The nanobody (VHH) covered a patch of strands and loops on the target, a 2Fe-2S ferredoxin-type domain-containing protein, and reached the adjoining helices. This surface mixed small nonpolar patches with acidic side chains.

Target sequence: MPTVVFHKDGQTHTGVVPDNANLVVRAGIRQFPFPHLRYECGMGKCAKCACRVLSGAEHLPPVNWKEKKQLGERIDAGYRLACQLWLDHDIELAQDVEAAAPREVVAAAEQR

Starting binder: QLQLVESGGGLVQAGGSLRLSCTASGRILTMGWFRQGPGKEREFVASILWSVGTTYYADSVKGRFTISRDNAKNTLYLQMNSLKSEDTAVYYCAKLTRSPDYGRPVSVSDADVWGKGTRVTVSS

Structure prediction before any mutation:
């Protein structure tokens, strides 16, 4: 079962999800990462579920056309649409977090 | 490419202590240690969920080994206390793709990047 580390608004939320889980589907049924993950459409028709992938991007499928449409240039900064991801590996995500550490640089992880 | 470099192995008497280090060249969410004893399969030892510090241990090392990390040096540690002859092995640092979970044995297939290993010999 994948472990998900989800940073939101200066706080960190950790949970274990079933294999092949979709975080937006789970939030829709009030399971982790509910209530912290913001989303709306759930179908790649908006960008409300956009998250920056800090770790684990190498195990995700290629960015799809819905993500290209909604995210534009943010793809180059490591953003994905959470509603378009079905998880089978550990992943670290951030939503609404400023100055997140670069993906290839380990920041100090203690209470900073 | 992500690189993992272990150090700190050596010869130590039973009951002694040793600290292993592993320096990573990039950001990793889940890191850990595996070991391979003479004539044995490579087995899980310990892991840490880097950003939050949650740790997992194999039953055979609980209470004797401590995994930790130093963010400034991008370095993982394994403090090994009360060493036994059965702890003799090559110790490998690894990037895990999944953290250990209840009811599923950790296997080498849960790791996708490995260090070259550092040898630990525990003499009686």
């Amino acid at each position: 079962m994948p472990t998900v580390v989800f940073h939101k608004d200066g706080q960190t939320h950790t949970g274990v999800v079933p294999d092949n889980a979709n975080l937006v589907v789970r939030a829709g049924i009030r399971q982790f990462p509910f209530p912290h993950l913001r989303y709306e459409c759930g179908m790649g028709k908006c960008a409300k579920c956009a998250c920056r992938v800090l770790s684990g991007a190498e195990h995700l499928p290629p960015v799809n056309w819905k993500e290209k449409k909604q995210l534009g240039e943010r793809i180059d900064a490591g953003y994905r649409l959470a509603c378009q991801l079905w998880l089978d590996h550990d992943i670290e995500l951030a939503q609404d977090v400023e100055a997140a550490a670069p993906r290839e640089v380990v920041a100090a992880a203690e209470q900073r | 490419q992500l690189q993992l470099v272990e150090s700190g192995g050596g010869l130590v008497q039973a009951g002694g202590s040793l600290r292993l280090s592993c320096t990573a060249s990039g950001r990793i969410l889940t890191m850990g240690w595996f070991r391979q004893g003479p004539g044995k399969e490579r087995e899980f030892v310990a892991s840490i969920l880097w950003s939050v510090g949650t740790t997992y241990y194999a039953d055979s090392v609980k209470g004797r080994f401590t995994i930790s990390r130093d963010n400034a040096k991008n370095t993982l540690y394994l403090q090994m206390n009360s060493l036994k002859s059965e702890d003799t092995a090559v110790y490998y640092c690894a990037k895990l793709t999944r953290s250990p979970d209840y009811g599923r044995p950790v296997s080498v297939s849960d790791a996708d990047v490995w260090g070259k290993g550092t040898r630990v010999t525990v003499s009686s």

All structures and effects on binding were computed, so they are plausible guesses rather than measurements. Every edit was to the binder, and numbering runs sequentially along each chain, not by an antibody scheme.

## Trial 1

p.Gly26Tyr and p.Arg98Leu replaced a glycine without steady contacts and an arginine salt-bridged to target Asp19. With both edits, the binder likely ranked far below the running best, here the starting design. No reliable pose emerged; losing the charge pair may have contributed.

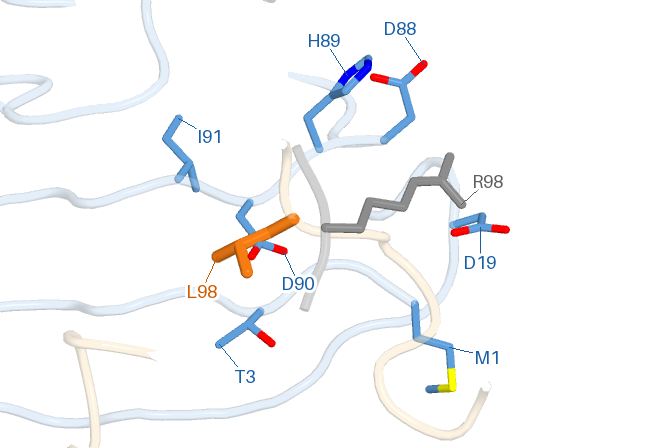
p.Arg98Leu laid onto the earlier pose near target Asp19 and Asp90, with the old side chain gray, the new one orange and target residues blue. Throughout, dashed lines are the polar contacts of just the one model drawn; a bond that most other predictions lack is treated as absent in the text.

## Trial 2

p.Ile28Ser changed a residue with no lasting contact, and p.Arg98Lys changed the partner of target Asp19. Probably, the pair left the binder holding the target about as tightly, and it was not kept. In a shifted pose, binder Lys98 preserved the salt bridge and lay against target His89, suggesting that lysine could stand in for arginine. Binder Ser28 grazed target Ser55, which lost its hydrogen bond to binder Arg27.

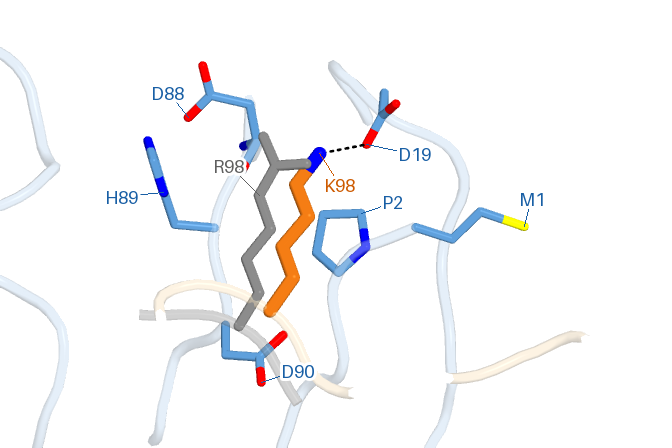
p.Arg98Lys beside target Asp19 and His89.

## Trial 3

p.Thr97Lys came with p.Arg98Tyr. Binder Thr97 had rested on target His59 and shared a backbone hydrogen bond with target Asp90, while binder Arg98 paired with target Asp19. Modeling suggested that the edits greatly loosened binding versus the running best. The binder could not be placed with confidence; crowding at 97 or lost charge at 98 could have been responsible.

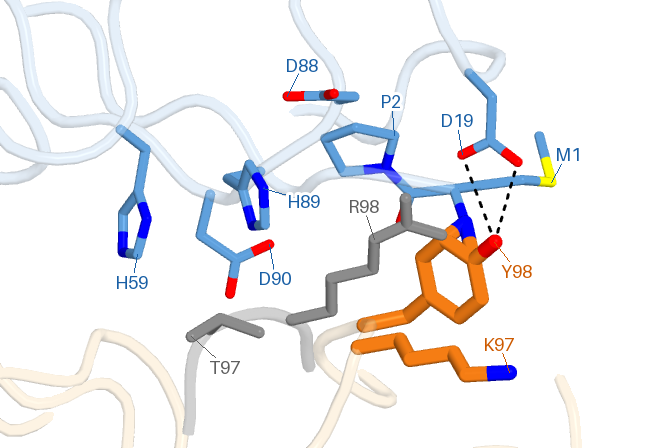
p.Thr97Lys and p.Arg98Tyr near target Asp19, His59 and Asp90.

## Trial 4

p.Lys95Asn and p.Arg98Tyr replaced residues salt-bridged to target Glu58 and Asp19, respectively. This binder was a far weaker predicted hit than the running best. Its pose was uncertain, perhaps because it offered less positive charge to an acidic surface.

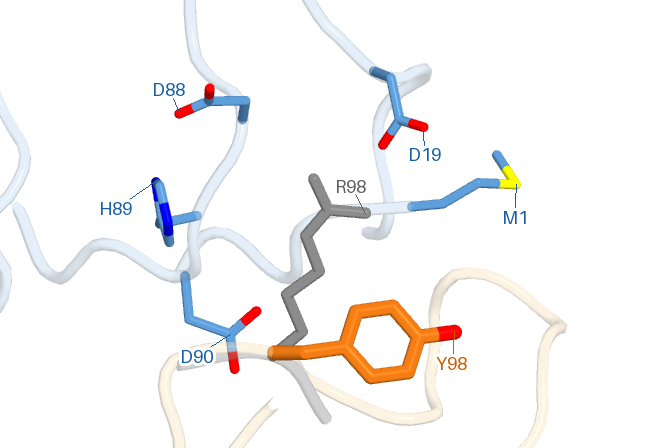
p.Arg98Tyr laid onto the earlier pose near target Asp19 and His89.

## Trial 5

p.Leu49Phe altered a leucine lying on target Thr3 and Val5, and p.Thr97Asn altered the threonine meeting target His59 and Asp90. The computed outcome was a strongly destabilized complex. Without a dependable pose, the cause stayed open, though a rigid ring may have fitted the strand surface poorly.

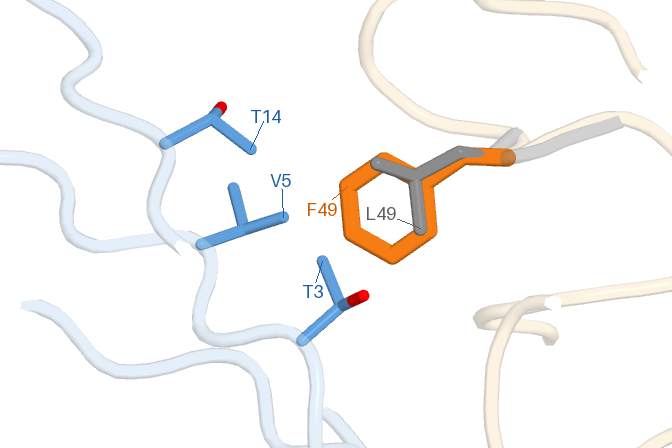
p.Leu49Phe laid onto the earlier pose by target Thr3, Val5 and Thr14.

## Trial 6

p.Arg27Tyr was paired with p.Tyr102Gly. Binder Arg27 had touched target Leu54 and Glu104, hydrogen-bonded to target Ser55 and formed a salt bridge with target Glu92; binder Tyr102 had no steady partner. With these edits, the binder was expected to bind more tightly, and it became the running best.

Binder Tyr27 lay against target Ser55 and hydrogen-bonded to target Glu92, while binder Gly102 still made no steady contact. Tyrosine plausibly suited the site by combining a broad packing face with a hydroxyl for the carboxylate, but neither edit was tested alone.

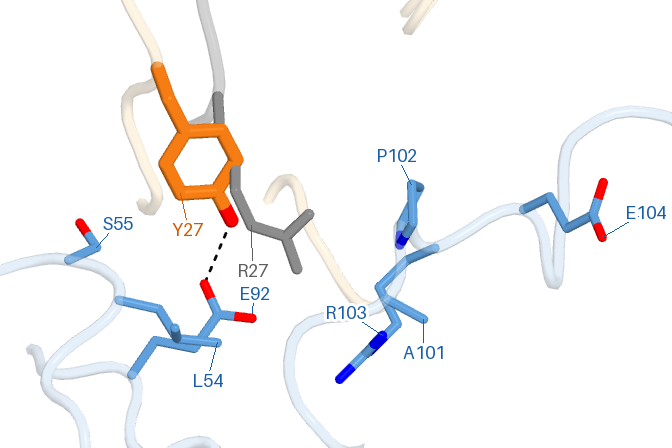
p.Arg27Tyr among target Leu54, Ser55 and Glu92.

## Trial 7

p.Tyr27Phe changed the tyrosine contacting target Ser55 and Glu92, and p.Lys95Ala changed a lysine salt-bridged to target Glu58 and hydrogen-bonded to target His59. The binder likely ranked far below the running best. No trustworthy pose was found. Both edits removed groups that had bonded to target carboxylates, so either could have mattered.

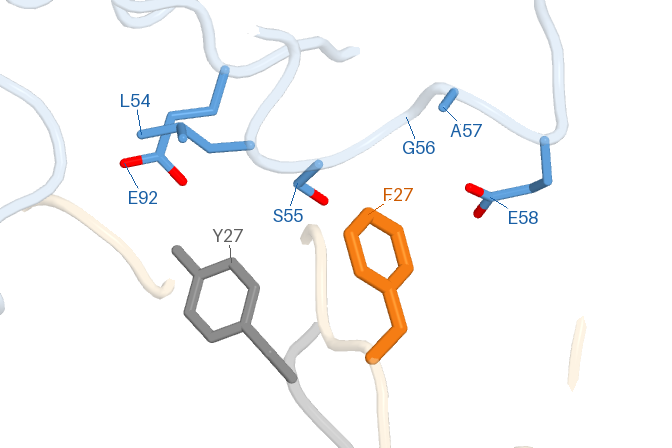
p.Tyr27Phe laid onto the earlier pose near target Ser55 and Glu92.

## Trial 8

p.Leu29Lys replaced a leucine nestled against target Asp90, Ile91 and Glu92, and p.Arg98Glu replaced an arginine that by now only brushed target Asp90. Probably, the edits left the binder binding far less tightly. Its placement was unresolved. Burying a charge at 29 and adding an acid near target Asp90 were both plausible costs.

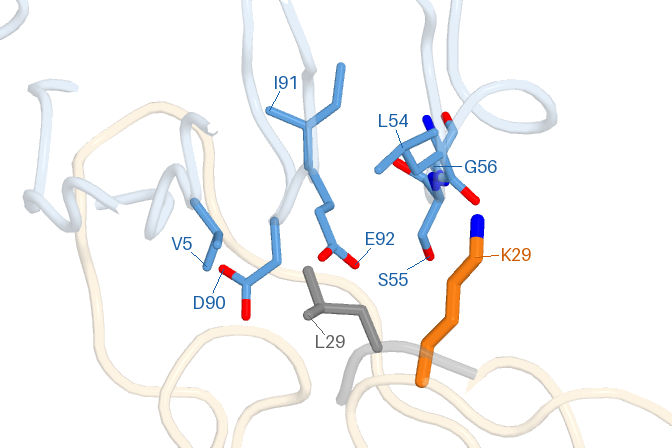
p.Leu29Lys laid onto the earlier pose by target Asp90, Ile91 and Glu92.

## Trial 9

p.Leu49Lys alone changed the leucine resting on target Thr3. The prediction suggested much looser binding than for the running best, with no reliable pose. Together with trial 5, this hinted that the site preferred a moderately sized aliphatic side chain to a charged or aromatic one.

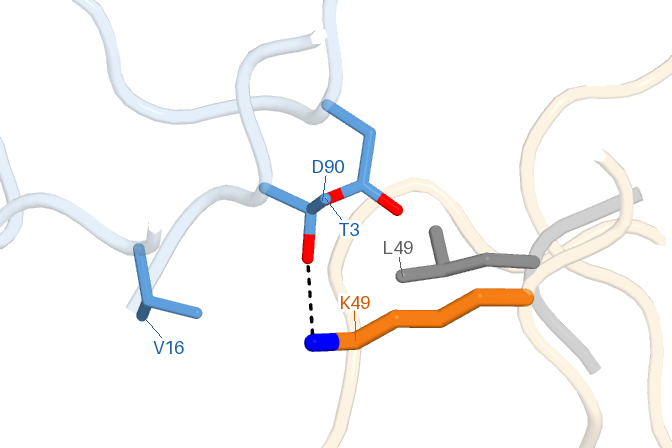
p.Leu49Lys near target Thr3, Val16 and Asp90.

## Trial 10

p.Ile28Ser returned alone, at an isoleucine still lacking steady contacts. The binder was a far stronger predicted hit than the running best, and the edit was carried forward.

Binder Ser28 only skimmed target Ser55, too little to explain the gain directly. However, binder Tyr27 gained packing against target Glu92, and binder Leu29 traded target Asp90 for Val5. Serine may have let the loop seat its neighbors better. The same edit had brought no net predicted gain in trial 2, where the binder differed at 27, 98 and 102.

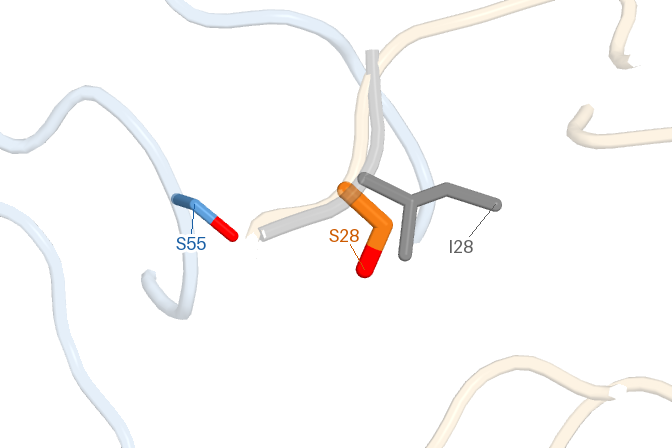
p.Ile28Ser beside target Ser55, with the old binder laid onto the new pose.

## Trial 11

p.Thr97Ala changed the threonine at target His59 and Asp90, and p.Asp101Ser changed an aspartate that touched target Met1 and hydrogen-bonded to its backbone. The computed outcome was a more stable complex, and both edits joined the running best.

Binder Ala97 kept the backbone bond to target Asp90 and fitted against target His59 and His89, while binder Ser101 hydrogen-bonded to target Thr3. Elsewhere, binder Asn71 and Asn74 reached target Arg103. Smaller side chains and less negative charge may have eased the approach, though the edits' shares could not be separated.

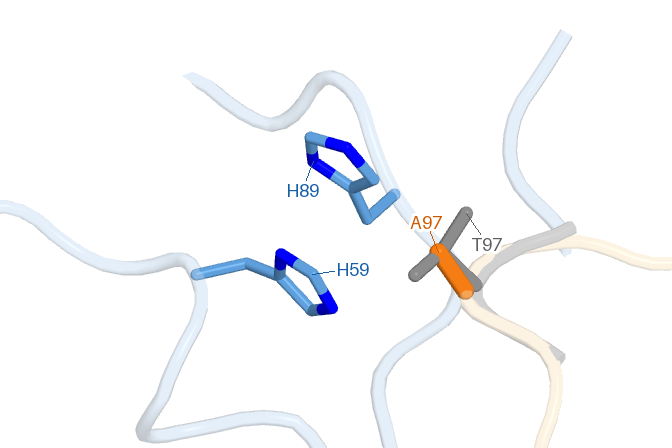
p.Thr97Ala by target His59 and His89, with the old binder laid onto the new pose.

## Trial 12

p.Leu29Asn came with p.Trp50Phe. Binder Leu29 had packed against target Val5 and Glu92, with a backbone hydrogen bond to target Ser55; binder Trp50 had leaned on target Arg103. With these edits, the binder was expected to bind far less tightly.

The pose moved: binder Asn29 made only glancing contacts, binder Phe50 had no steady ones, and binder Tyr27 lost its packing against target Ser55 and Glu92. Reduced nonpolar surface at either edited position could have unseated the loop.

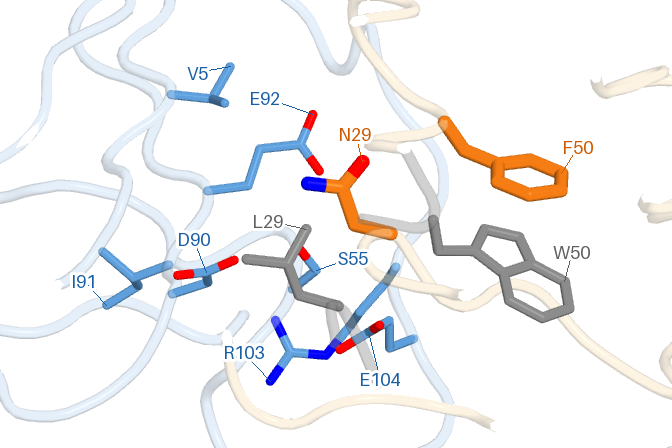
p.Leu29Asn and p.Trp50Phe near target Val5, Glu92 and Arg103.

## Trial 13

p.Val52Asn replaced a valine sitting against target Val5. With this single edit, the binder likely ranked far below the running best. No convincing pose remained. The polar amide presumably could not repay the cost of shedding water against a nonpolar partner.

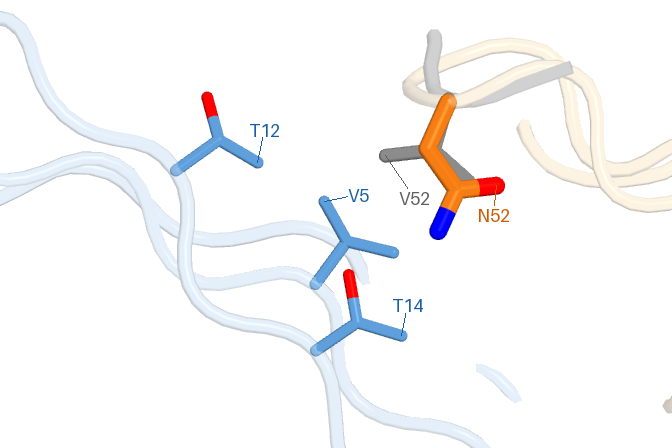
p.Val52Asn laid onto the earlier pose near target Val5, Thr12 and Thr14.

## Trial 14

p.Tyr27Arg was combined with p.Arg104Val. Binder Tyr27 by now contacted target Leu54, Ser55, Pro102, Arg103 and Val106, besides touching and hydrogen-bonding to target Glu92. Binder Arg104 formed a salt bridge with target Asp19. Probably, the edits left binding much weaker.

Binder Arg27 found no steady partner, and binder Val104 merely grazed target Met1. Binder Gly26 and Trp50 lost target Arg103, and binder Ser51 lost target Val106. The tyrosine may have braced that helix, although the lost salt bridge could also have counted.

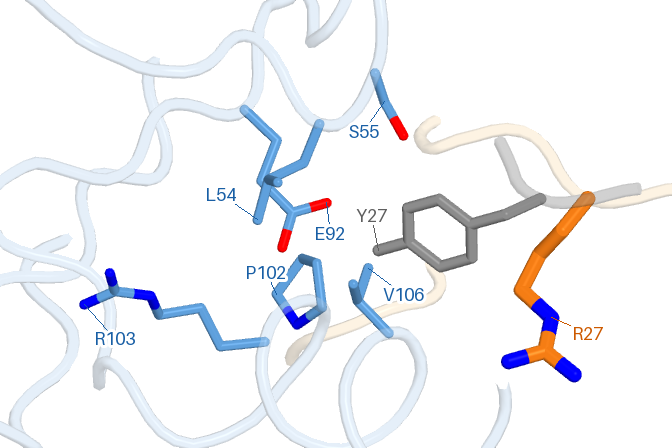
p.Tyr27Arg among target Leu54, Glu92, Arg103 and Val106.

## Trial 15

p.Tyr27Arg replaced the same tyrosine, now with p.Ser99Thr at a serine holding target Asp90 through backbone and side-chain hydrogen bonds. The modeled complex suggested sharply loosened binding versus the running best.

Binder Arg27 formed a salt bridge with target Glu92 but lacked the ring's packing, and binder Thr99 kept only the backbone bond. Binder Gly26 and Trp50 again lost target Arg103. Charge pairing apparently could not offset these losses.

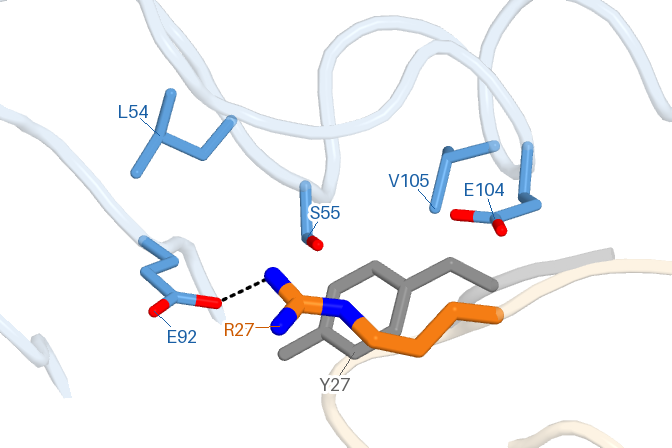
p.Tyr27Arg near target Leu54, Ser55 and Glu92, with the old binder laid onto the new pose.

## Trial 16

p.Tyr27Phe changed the tyrosine lying between target Glu92 and the helix bearing target Arg103, and p.Arg104Ser changed the partner of target Asp19. The predicted outcome was a greatly destabilized complex.

Binder Phe27 only brushed target Glu104, and binder Ser104 only brushed target Met1. Contacts with target Arg103 and Val106 fell away as in trial 14. The hydroxyl may have anchored the ring, but its loss was not separated from that of the salt bridge.

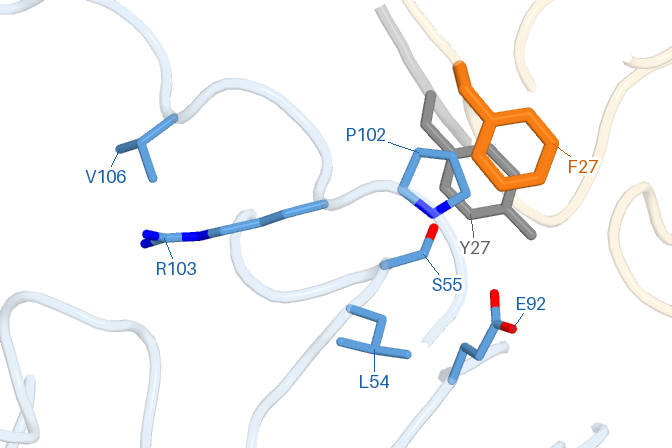
p.Tyr27Phe among target Ser55, Glu92, Arg103 and Val106.

## Overall best

The design from trial 11 was the overall best, predicted to bind far better than the start. It carried p.Arg27Tyr, p.Ile28Ser, p.Thr97Ala, p.Asp101Ser and p.Tyr102Gly.

Final binder: QLQLVESGGGLVQAGGSLRLSCTASGYSLTMGWFRQGPGKEREFVASILWSVGTTYYADSVKGRFTISRDNAKNTLYLQMNSLKSEDTAVYYCAKLARSPSGGRPVSVSDADVWGKGTRVTVSS

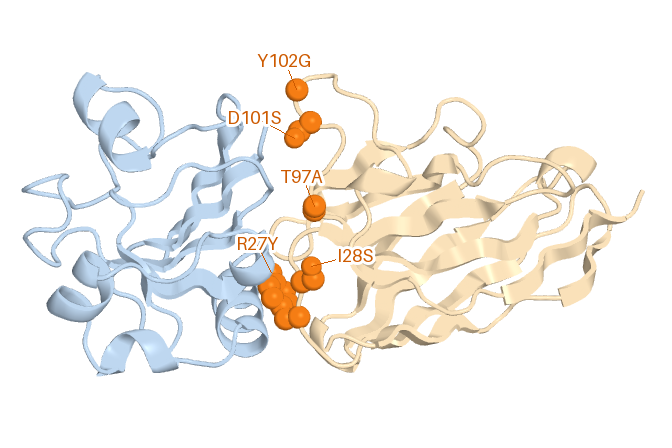
The whole final complex, with the target pale blue, the binder pale orange and side chains that differ from the start as orange spheres.

## What the target wanted

The predictions favored tyrosine at binder position 27, hydrogen-bonded to target Glu92 and packed between strand and helix, with a small serine beside it at 28. They favored aliphatic side chains at binder 29, 49 and 52, covering target Thr3 and Val5. Small residues suited binder 97, 99 and 101: alanine against target His59 and His89, and serines bonding to target Asp90 and Thr3. Positive charges at binder 95 and 104 met target Glu58 and Asp19, the latter initially paired with binder Arg98.

The clearest things to avoid were lysine at binder 49 and asparagine at 52, each disfavored on its own. Paired edits also argued, less directly, against polar residues at binder 29, larger residues at 97 or 99, replacing the tyrosine at 27, and removing the positive partners of the target's acids.